The target is a bacterial antibiotic biosynthesis monooxygenase.

Target sequence: MTAIKDIAKYIRKNPDTEEARIMQSLCESLEQGRAFDLGSIYNMKDKAYNLSIAFIDEWRFDRHVKSRRLGKYLAEKPEDNAAS

Starting binder: SNEEEEKEMEELKKNLPNETEERLYNYLKFIFDFRLQLEEFLDKRVEKMEKEGESKEDVEKAKKKFQAIIDRFKEDFKEIAERIKELIEKHKQ

Here is the predicted structure of the unmutated complex.
């Protein structure tokens, strides 16, 4: 469970950075099924990269659907990208 | 295998009764596509570790961790596909 908290904390503490935008897009893509280019995290600095990999490792469809944990840790960062 | 999952997705798509199940199907397809991309991405990470001189022990440990991640996404595919089948059956009666 710590990876979800850790990535959300990093995003909150680094607002308006390219890395935070990419990491938020990753989280939203897994939540909503929106296409995401993993190449965007390949060249991130190690801390951001490792947090992203840890989030992917911890992700499970069933837990996400039931709990909406990411939104809770991002202070209700909702699915604002409904332009599918 | 990828071929088996592709065939399963094709069969499920033929039987979708309405928009709600179609949205879940689209998520299933996303999970399949994401896992394929993830496999390639993680393979490139292993290659980078090897080029940067990481020990054989560390490289093997990473490979095992990455395979476990991939296997969990394959499990998610199965769980989502089963849920769609259940919804299709529920729609019939």
């Amino acid at each position: 469970m710590t990876a979800i908290k850790d990535i959300a904390k990093y995003i909150r503490k680094n607002p308006d950075t390219e890395e935070a935008r990419i990491m938020q897009s990753l989280c939203e893509s897994l939540e909503q099924g929106r296409a995401f280019d993993l190449g965007s995290i390949y060249n991130m600095k190690d801390k951001a990269y490792n947090l992203s990999i840890a989030f992917i490792d911890e992700w499970r469809f069933d837990r996400h659907v039931k709990s909406r944990r990411l939104g809770k840790y991002l202070a209700e960062k909702p699915e604002d990208n409904a332009a599918s | 295998s990828n071929e088996e999952e592709e065939k399963e997705m094709e069969e499920l798509k033929k039987n979708l009764p309405n928009e709600t199940e179609e949205r879940l199907y689209n998520y299933l397809k996303f999970i399949f596509d994401f896992r394929l991309q993830l496999e390639e991405f993680l393979d490139k990470r292993v290659e980078k570790m090897e080029k940067e001189g990481e020990s054989k022990e560390d490289v093997e440990k990473a490979k095992k961790k990455f395979q476990a991640i991939i296997d969990r996404f394959k499990e998610d595919f199965k769980e989502i596909a089963e849920r769609i089948k259940e919804l299709i059956e529920k729609h019939k009666q």

All structures and binding effects described here are computed predictions, not measurements.

## Design 1: F30->Y, F41->L

Both changes lie in binder helix 2. F30 rests against target S29, L30 and G33 to A35, and F41 against target L38, I41, Y42 and Y49. The modelled interaction gets stronger, and this design becomes the baseline.

In a shifted pose, L41 keeps the same partners, while Y30 reaches target W59 and hydrogen-bonds to the R34 backbone. The added hydroxyl plausibly anchors the ring, though either change could explain the gain.

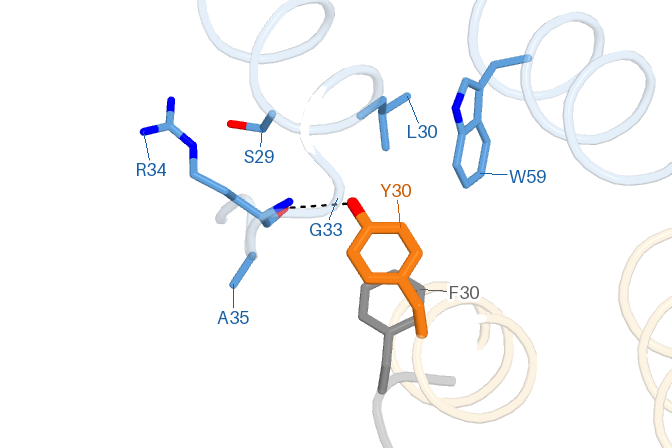
F30->Y near target L30, R34 and W59, with the old side chain gray, the new one orange and target residues blue. Dashes in these pictures mark polar contacts in a single prediction; the text follows the consensus of the predictions, so the two can differ.

## Design 2: L42->V, E79->T, K90->L

In helix 3, E79 hydrogen-bonds to target H64 and pairs with R68. Binder L42 and K90 only graze the target. The result is a predicted loss.

Neither T79 nor L90 finds a lasting partner, and V42 stays marginal. Giving up the glutamate's polar contacts is a likely cost.

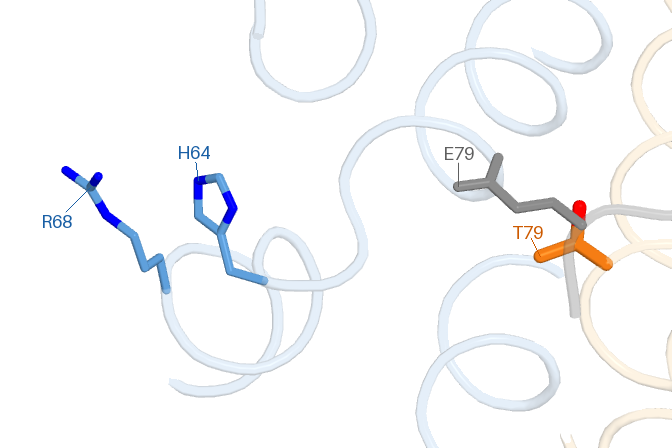
E79->T beside target H64 and R68.

## Design 3: L38->I, L41->M, R72->K

Binder L38 meets target L38 and I56, L41 covers the patch around target Y42, and R72 forms a salt bridge with target D57. Together the changes are predicted to diminish binding sharply.

The binder shifts: I38 loses target I56, M41 trades the two tyrosines for I53, and K72 lacks the bridge. Similar chemistry apparently cannot stand in for shape and reach.

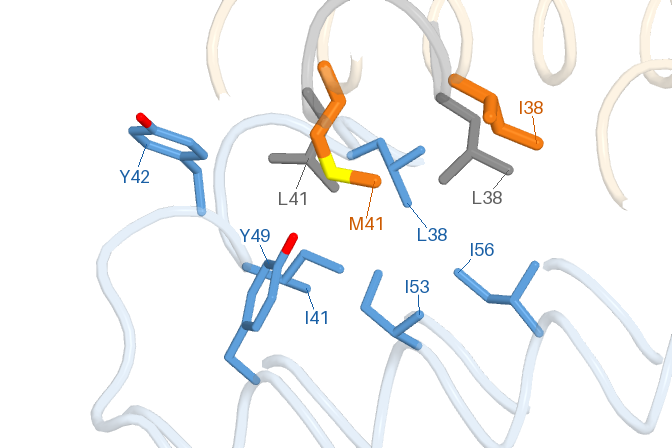
L41->M and L38->I among target L38, Y42, Y49, I53 and I56.

## Design 4: T20->E, I31->A, F73->H

T20 touches target L74, I31 brushes target W59, and F73 lies against target I56, W59 and R60. A predicted gain follows, and all three changes enter the baseline.

The pose moves, leaving E20 without a steady partner. H73 hydrogen-bonds to the target backbone at I56 and W59, which phenylalanine's ring cannot do, and binder Y27, Y30, A31 and H73 gather around target F61. The small alanine may make room for that ring.

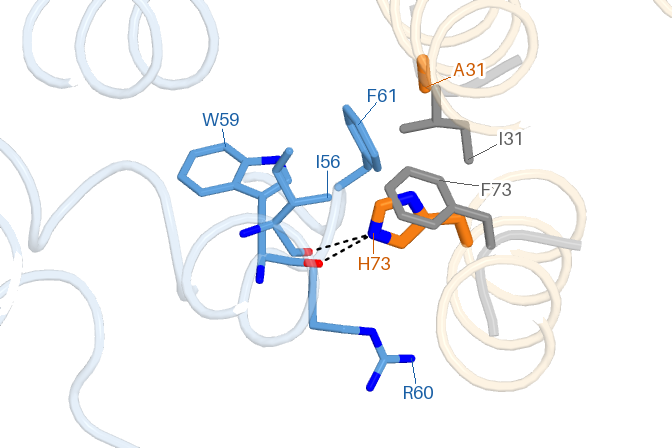
F73->H and I31->A with target I56, W59, R60 and F61.

## Design 5: L24->Y, Y27->I

L24 has no regular partner, while Y27 contacts target F61 and bonds to its backbone. Predicted binding is essentially unchanged, so the baseline stays.

Y24 is also unengaged, and I27 still leans on F61 without the hydrogen bond. Nonpolar contact may be enough at position 27.

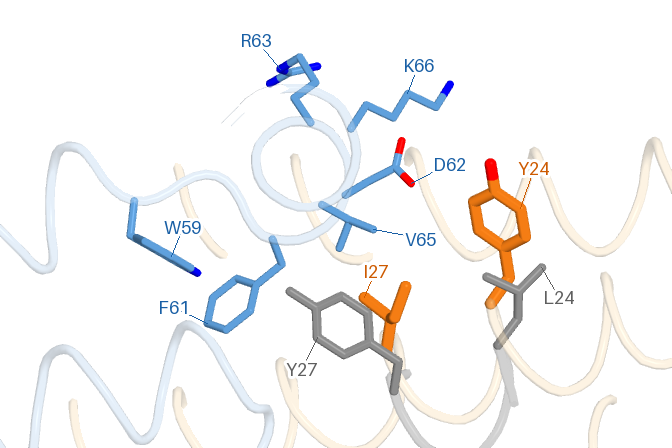
Y27->I and L24->Y near target W59, F61 and R63.

## Design 6: L41->F, R45->K, H73->F

L41 sits on target L38 and Y42, R45 pairs with target D46, and H73 holds the target backbone. The modelled interaction gets much weaker.

F41 touches more of the target, but K45 lacks the salt bridge and F73 the hydrogen bonds. As the pose shifts, binder Y27, Y30 and A31 leave target F61. Extra hydrophobic bulk seems a poor exchange for these specific contacts.

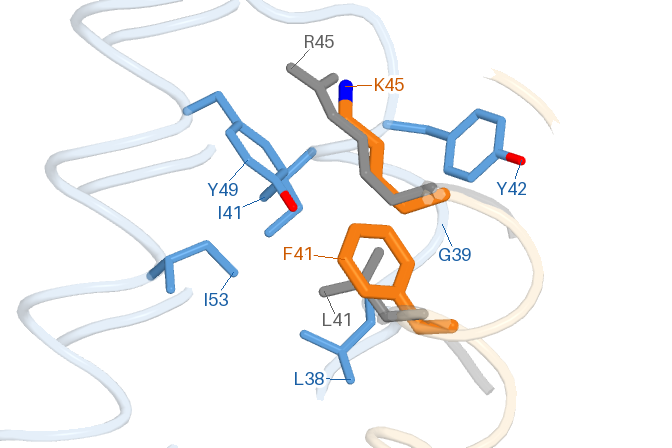
L41->F and R45->K near target Y42 and Y49, with the old binder laid onto the new pose.

## Design 7: A31->K, L41->M, E79->Q

A31 touches target F61, L41 meets target L38 and Y42, and E79 lies near the like-charged target D62. The predicted loss is large.

Q79 removes the repulsion and M41 spreads further, yet binder K31, Y30 and F34 no longer pack against F61. A long, charged residue at 31 probably disturbs that ring's seat.

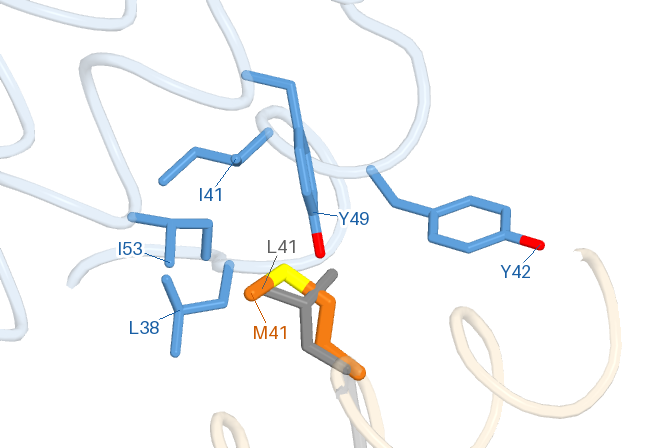
L41->M among target L38, I41, Y42 and Y49.

## Design 8: L38->M, R72->L, I80->M

Binder L38 contacts target L38 and I56, R72 pairs with target D57, and I80 flanks target F61. This combination is predicted to diminish binding greatly.

Both methionines keep the old partners, but L72 cannot form a salt bridge. Its absence may matter, as may the withdrawal of binder Y30 and F34 from F61.

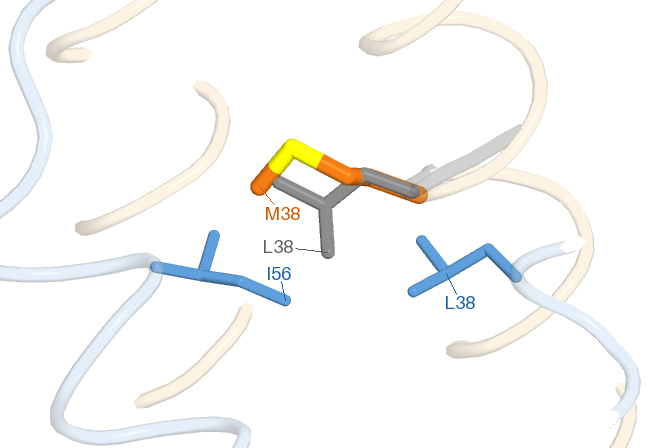
L38->M against target L38 and I56.

## Design 9: F34->P, F66->I

F34 spans target L26, L30, L38, I56 and F61, whereas F66 skims target Y49. The modelled interaction becomes far weaker.

No reliable pose emerges from which to read new contacts. Proline is the natural suspect, since it removes a central ring and tends to break helices.

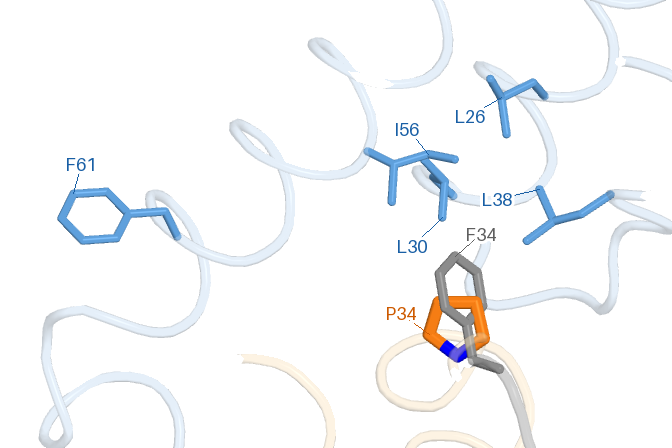
F34->P with target L26, L30, L38, I56 and F61.

## Design 10: L38->R, R45->Y

Binder L38 lies on target L38 and I56, and R45 engages target D46 and Y49. A large predicted loss results.

The binder's placement is uncertain. Chemistry suggests two costs: R38 brings charge to a hydrophobic patch, and Y45 offers no charge to pair with D46.

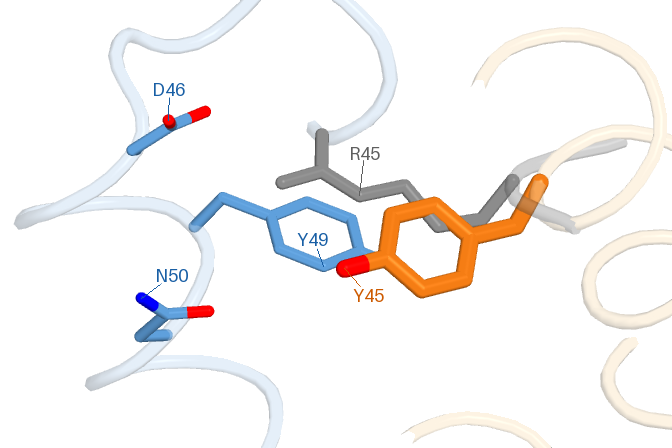
R45->Y near target D46, Y49 and N50, with the variant laid onto the earlier pose.

## Design 11: F34->M, R45->Q, K48->Y

F34 fills the hydrophobic center, R45 pairs with target D46, and K48 just reaches target Y42. Predicted binding falls steeply.

In a shifted pose, M34 retains only target L38 and I56. Q45 hydrogen-bonds to target Y49 but loses D46, and Y48 remains peripheral. A flexible chain probably covers the center less well than a broad ring.

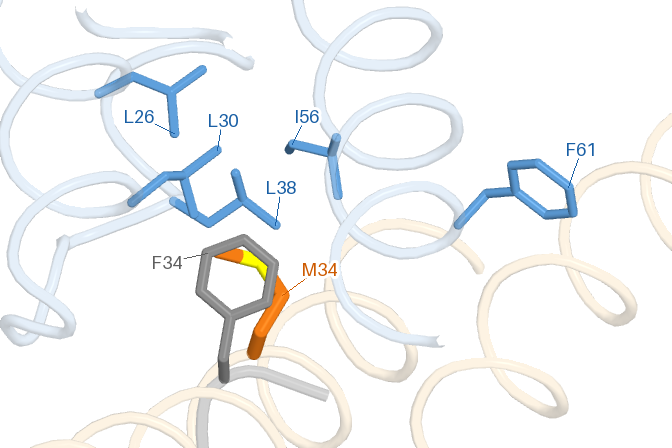
F34->M amid target L26, L30, L38, I56 and F61.

## Design 12: Y27->A, F66->L, H73->A

Y27 and H73 both touch target F61 and bond to the target backbone, while F66 grazes target Y49. The modelled interaction weakens greatly.

The alanines make little or no contact, and L66 stays marginal. Binder I80 also leaves F61, so the truncations seem to dismantle the enclosure around that ring.

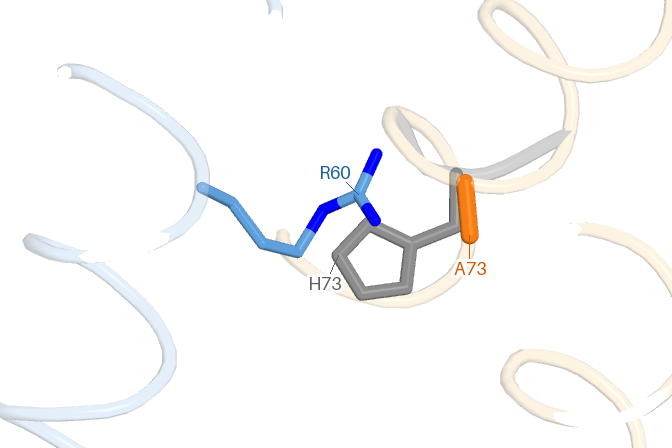
H73->A near target R60, with the old binder laid onto the new pose.

## Design 13: I69->W, E79->K

I69 rests on target D57, and E79 sits close to target D62. The pair brings a large predicted loss.

Without a trustworthy pose, contacts cannot explain it. Lysine should suit a nearby aspartate, so crowding by tryptophan is one possibility.

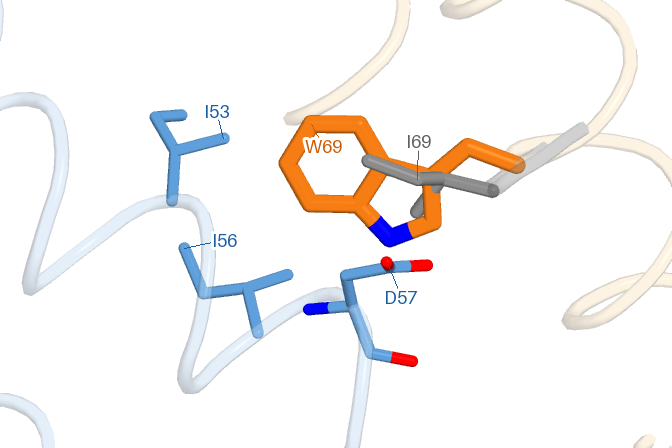
I69->W beside target I53, I56 and D57.

## Design 14: A31->E, R72->Y

A31 adjoins target F61, and R72 bridges to target D57. The modelled interaction gets weaker.

The binder repositions, with E31 pairing with target R69 and Y72 resting on target R60. The new salt bridge apparently fails to repay the loss of the old one and of several contacts made by binder Y27 and Y30.

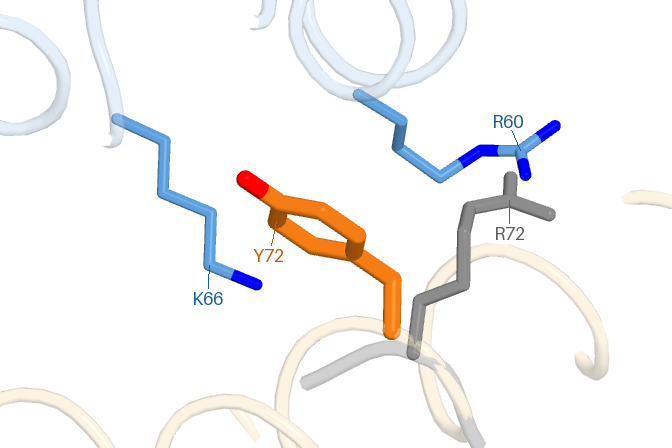
R72->Y near target R60 and K66, with the old binder laid onto the new pose.

## Design 15: Y27->Q, Y30->T, L41->F

Both tyrosines touch target F61, and Y30 also bonds to the target backbone at S29 and R34. L41 meets target L38 and Y42. The changes are predicted to diminish binding severely.

Q27 makes only glancing contacts, and T30 reaches only target G33. F41 covers more surface, but binder R45 loses its salt bridge. Threonine is probably too short to replace tyrosine, despite its hydroxyl.

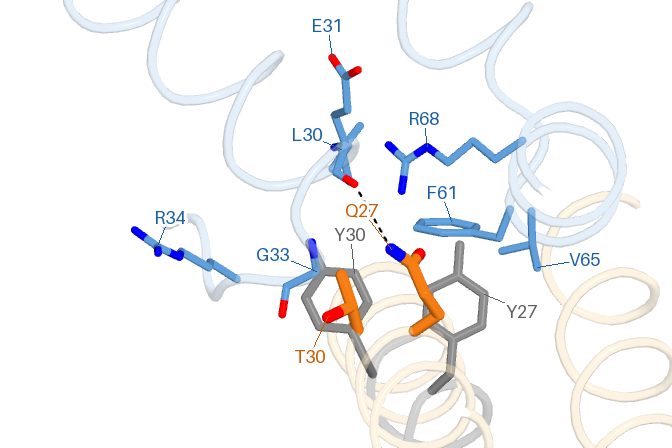
Y30->T and Y27->Q around target L30, G33, R34 and F61.

## Design 16: A31->I, F34->L, R72->K

A31 touches target F61, F34 spans the hydrophobic center, and R72 pairs with target D57. The outcome is a heavy predicted loss.

K72 keeps the bridge, but I31 has no stable partner, L34 reaches only target L38, and binder H73 loses its backbone bonds. A poorer fit at 31 and 34 seems the likelier cause.

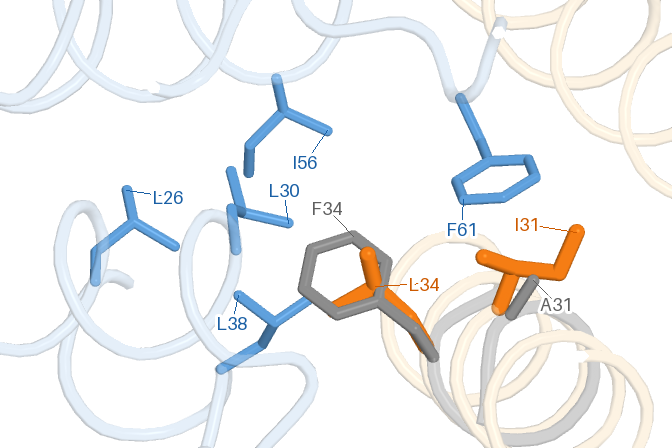
F34->L and A31->I with target L30, L38, I56 and F61.

## Design 17: L24->E, L38->F, H73->W

Binder L24 is unengaged, binder L38 meets target L38 and I56, and H73 bonds to the target backbone. The modelled interaction is much weaker.

E24 stays free and F38 adds target I53. W73 lies on target I56, W59 and R60 without hydrogen bonds, while binder Y27, Y30 and A31 lose target F61. The echo of design 6 suggests that larger rings fit poorly at 73.

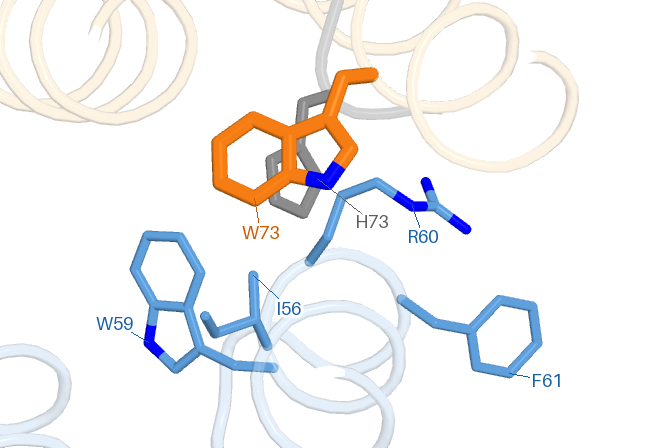
H73->W beside target I56, W59, R60 and F61.

## Design 18: R45->Y, D76->V, I80->M

R45 pairs with target D46, D76 pairs with target R60 and bonds to the F61 backbone, and I80 touches that same F61. Predicted binding drops sharply.

Y45 keeps target Y49, and V76 and M80 contact target F61 and D62. Both salt bridges and the aspartate's hydrogen bond vanish, which the added packing seemingly cannot offset.

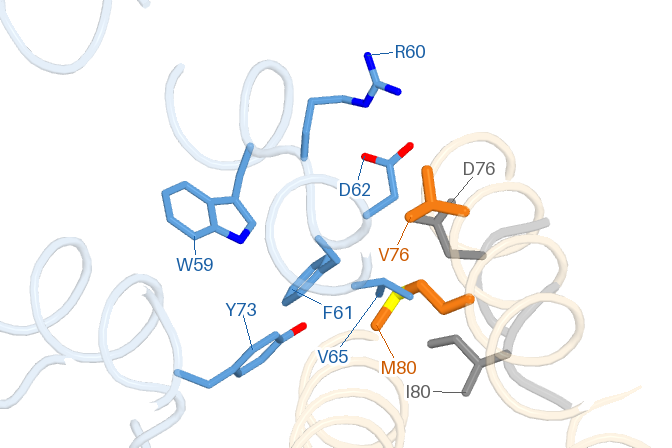
D76->V and I80->M near target R60, F61, D62 and V65.

## Design 19: Y27->M, A31->V, Q37->G

Y27 and A31 border target F61, and Q37 hydrogen-bonds to the target backbone at F36 and L38. This design shows a large predicted loss.

V31 still meets F61, but M27 scarcely does. Glycine forfeits the glutamine's bonds and may also loosen helix 2.

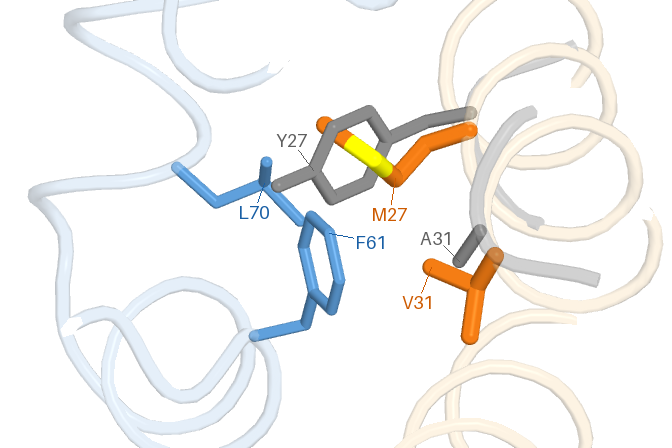
Y27->M and A31->V near target F61 and L70, with the old binder laid onto the new pose.

## What the predictions favor

Design 4 is the best overall. Its accumulated changes, T20->E, F30->Y, I31->A, F41->L and F73->H, are together predicted to boost binding greatly over the start, and its interface is modelled with confidence.

Final binder: SNEEEEKEMEELKKNLPNEEEERLYNYLKYAFDFRLQLEELLDKRVEKMEKEGESKEDVEKAKKKFQAIIDRHKEDFKEIAERIKELIEKHKQ

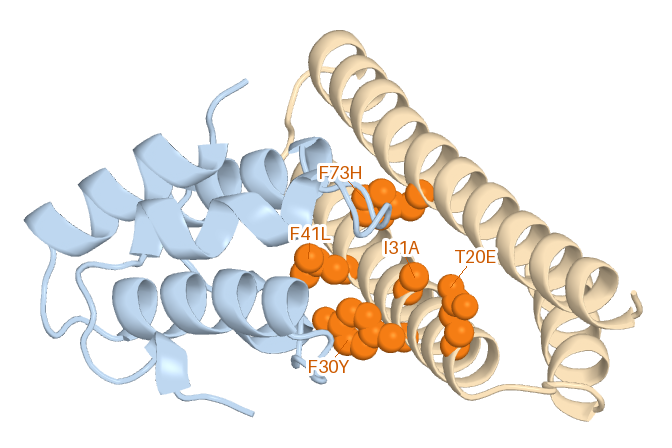
The final complex, with the target pale blue, the binder pale orange and side chains that differ from the start as orange spheres.

Because every design combines changes, preferences at single positions are inferences. On binder helix 2, the predictions favor a broad aromatic ring at 34 and leucines at 38 and 41 over the target's hydrophobic patch. They also favor enclosing target F61 with a small residue at 31 and substantial packing side chains at 27 and 80, where position 27 appears to accept tyrosine or isoleucine.

Around this core, the favored binder reaches the target backbone through Y30, Q37, H73 and D76, while its R45, R72 and D76 pair with target D46, D57 and R60, respectively. The predictions argue against bulk or charge at 31, smaller side chains at 34, charge at 38, large rings at 69 or 73, proline or glycine within helix 2, and trading these polar anchors for more hydrophobic surface.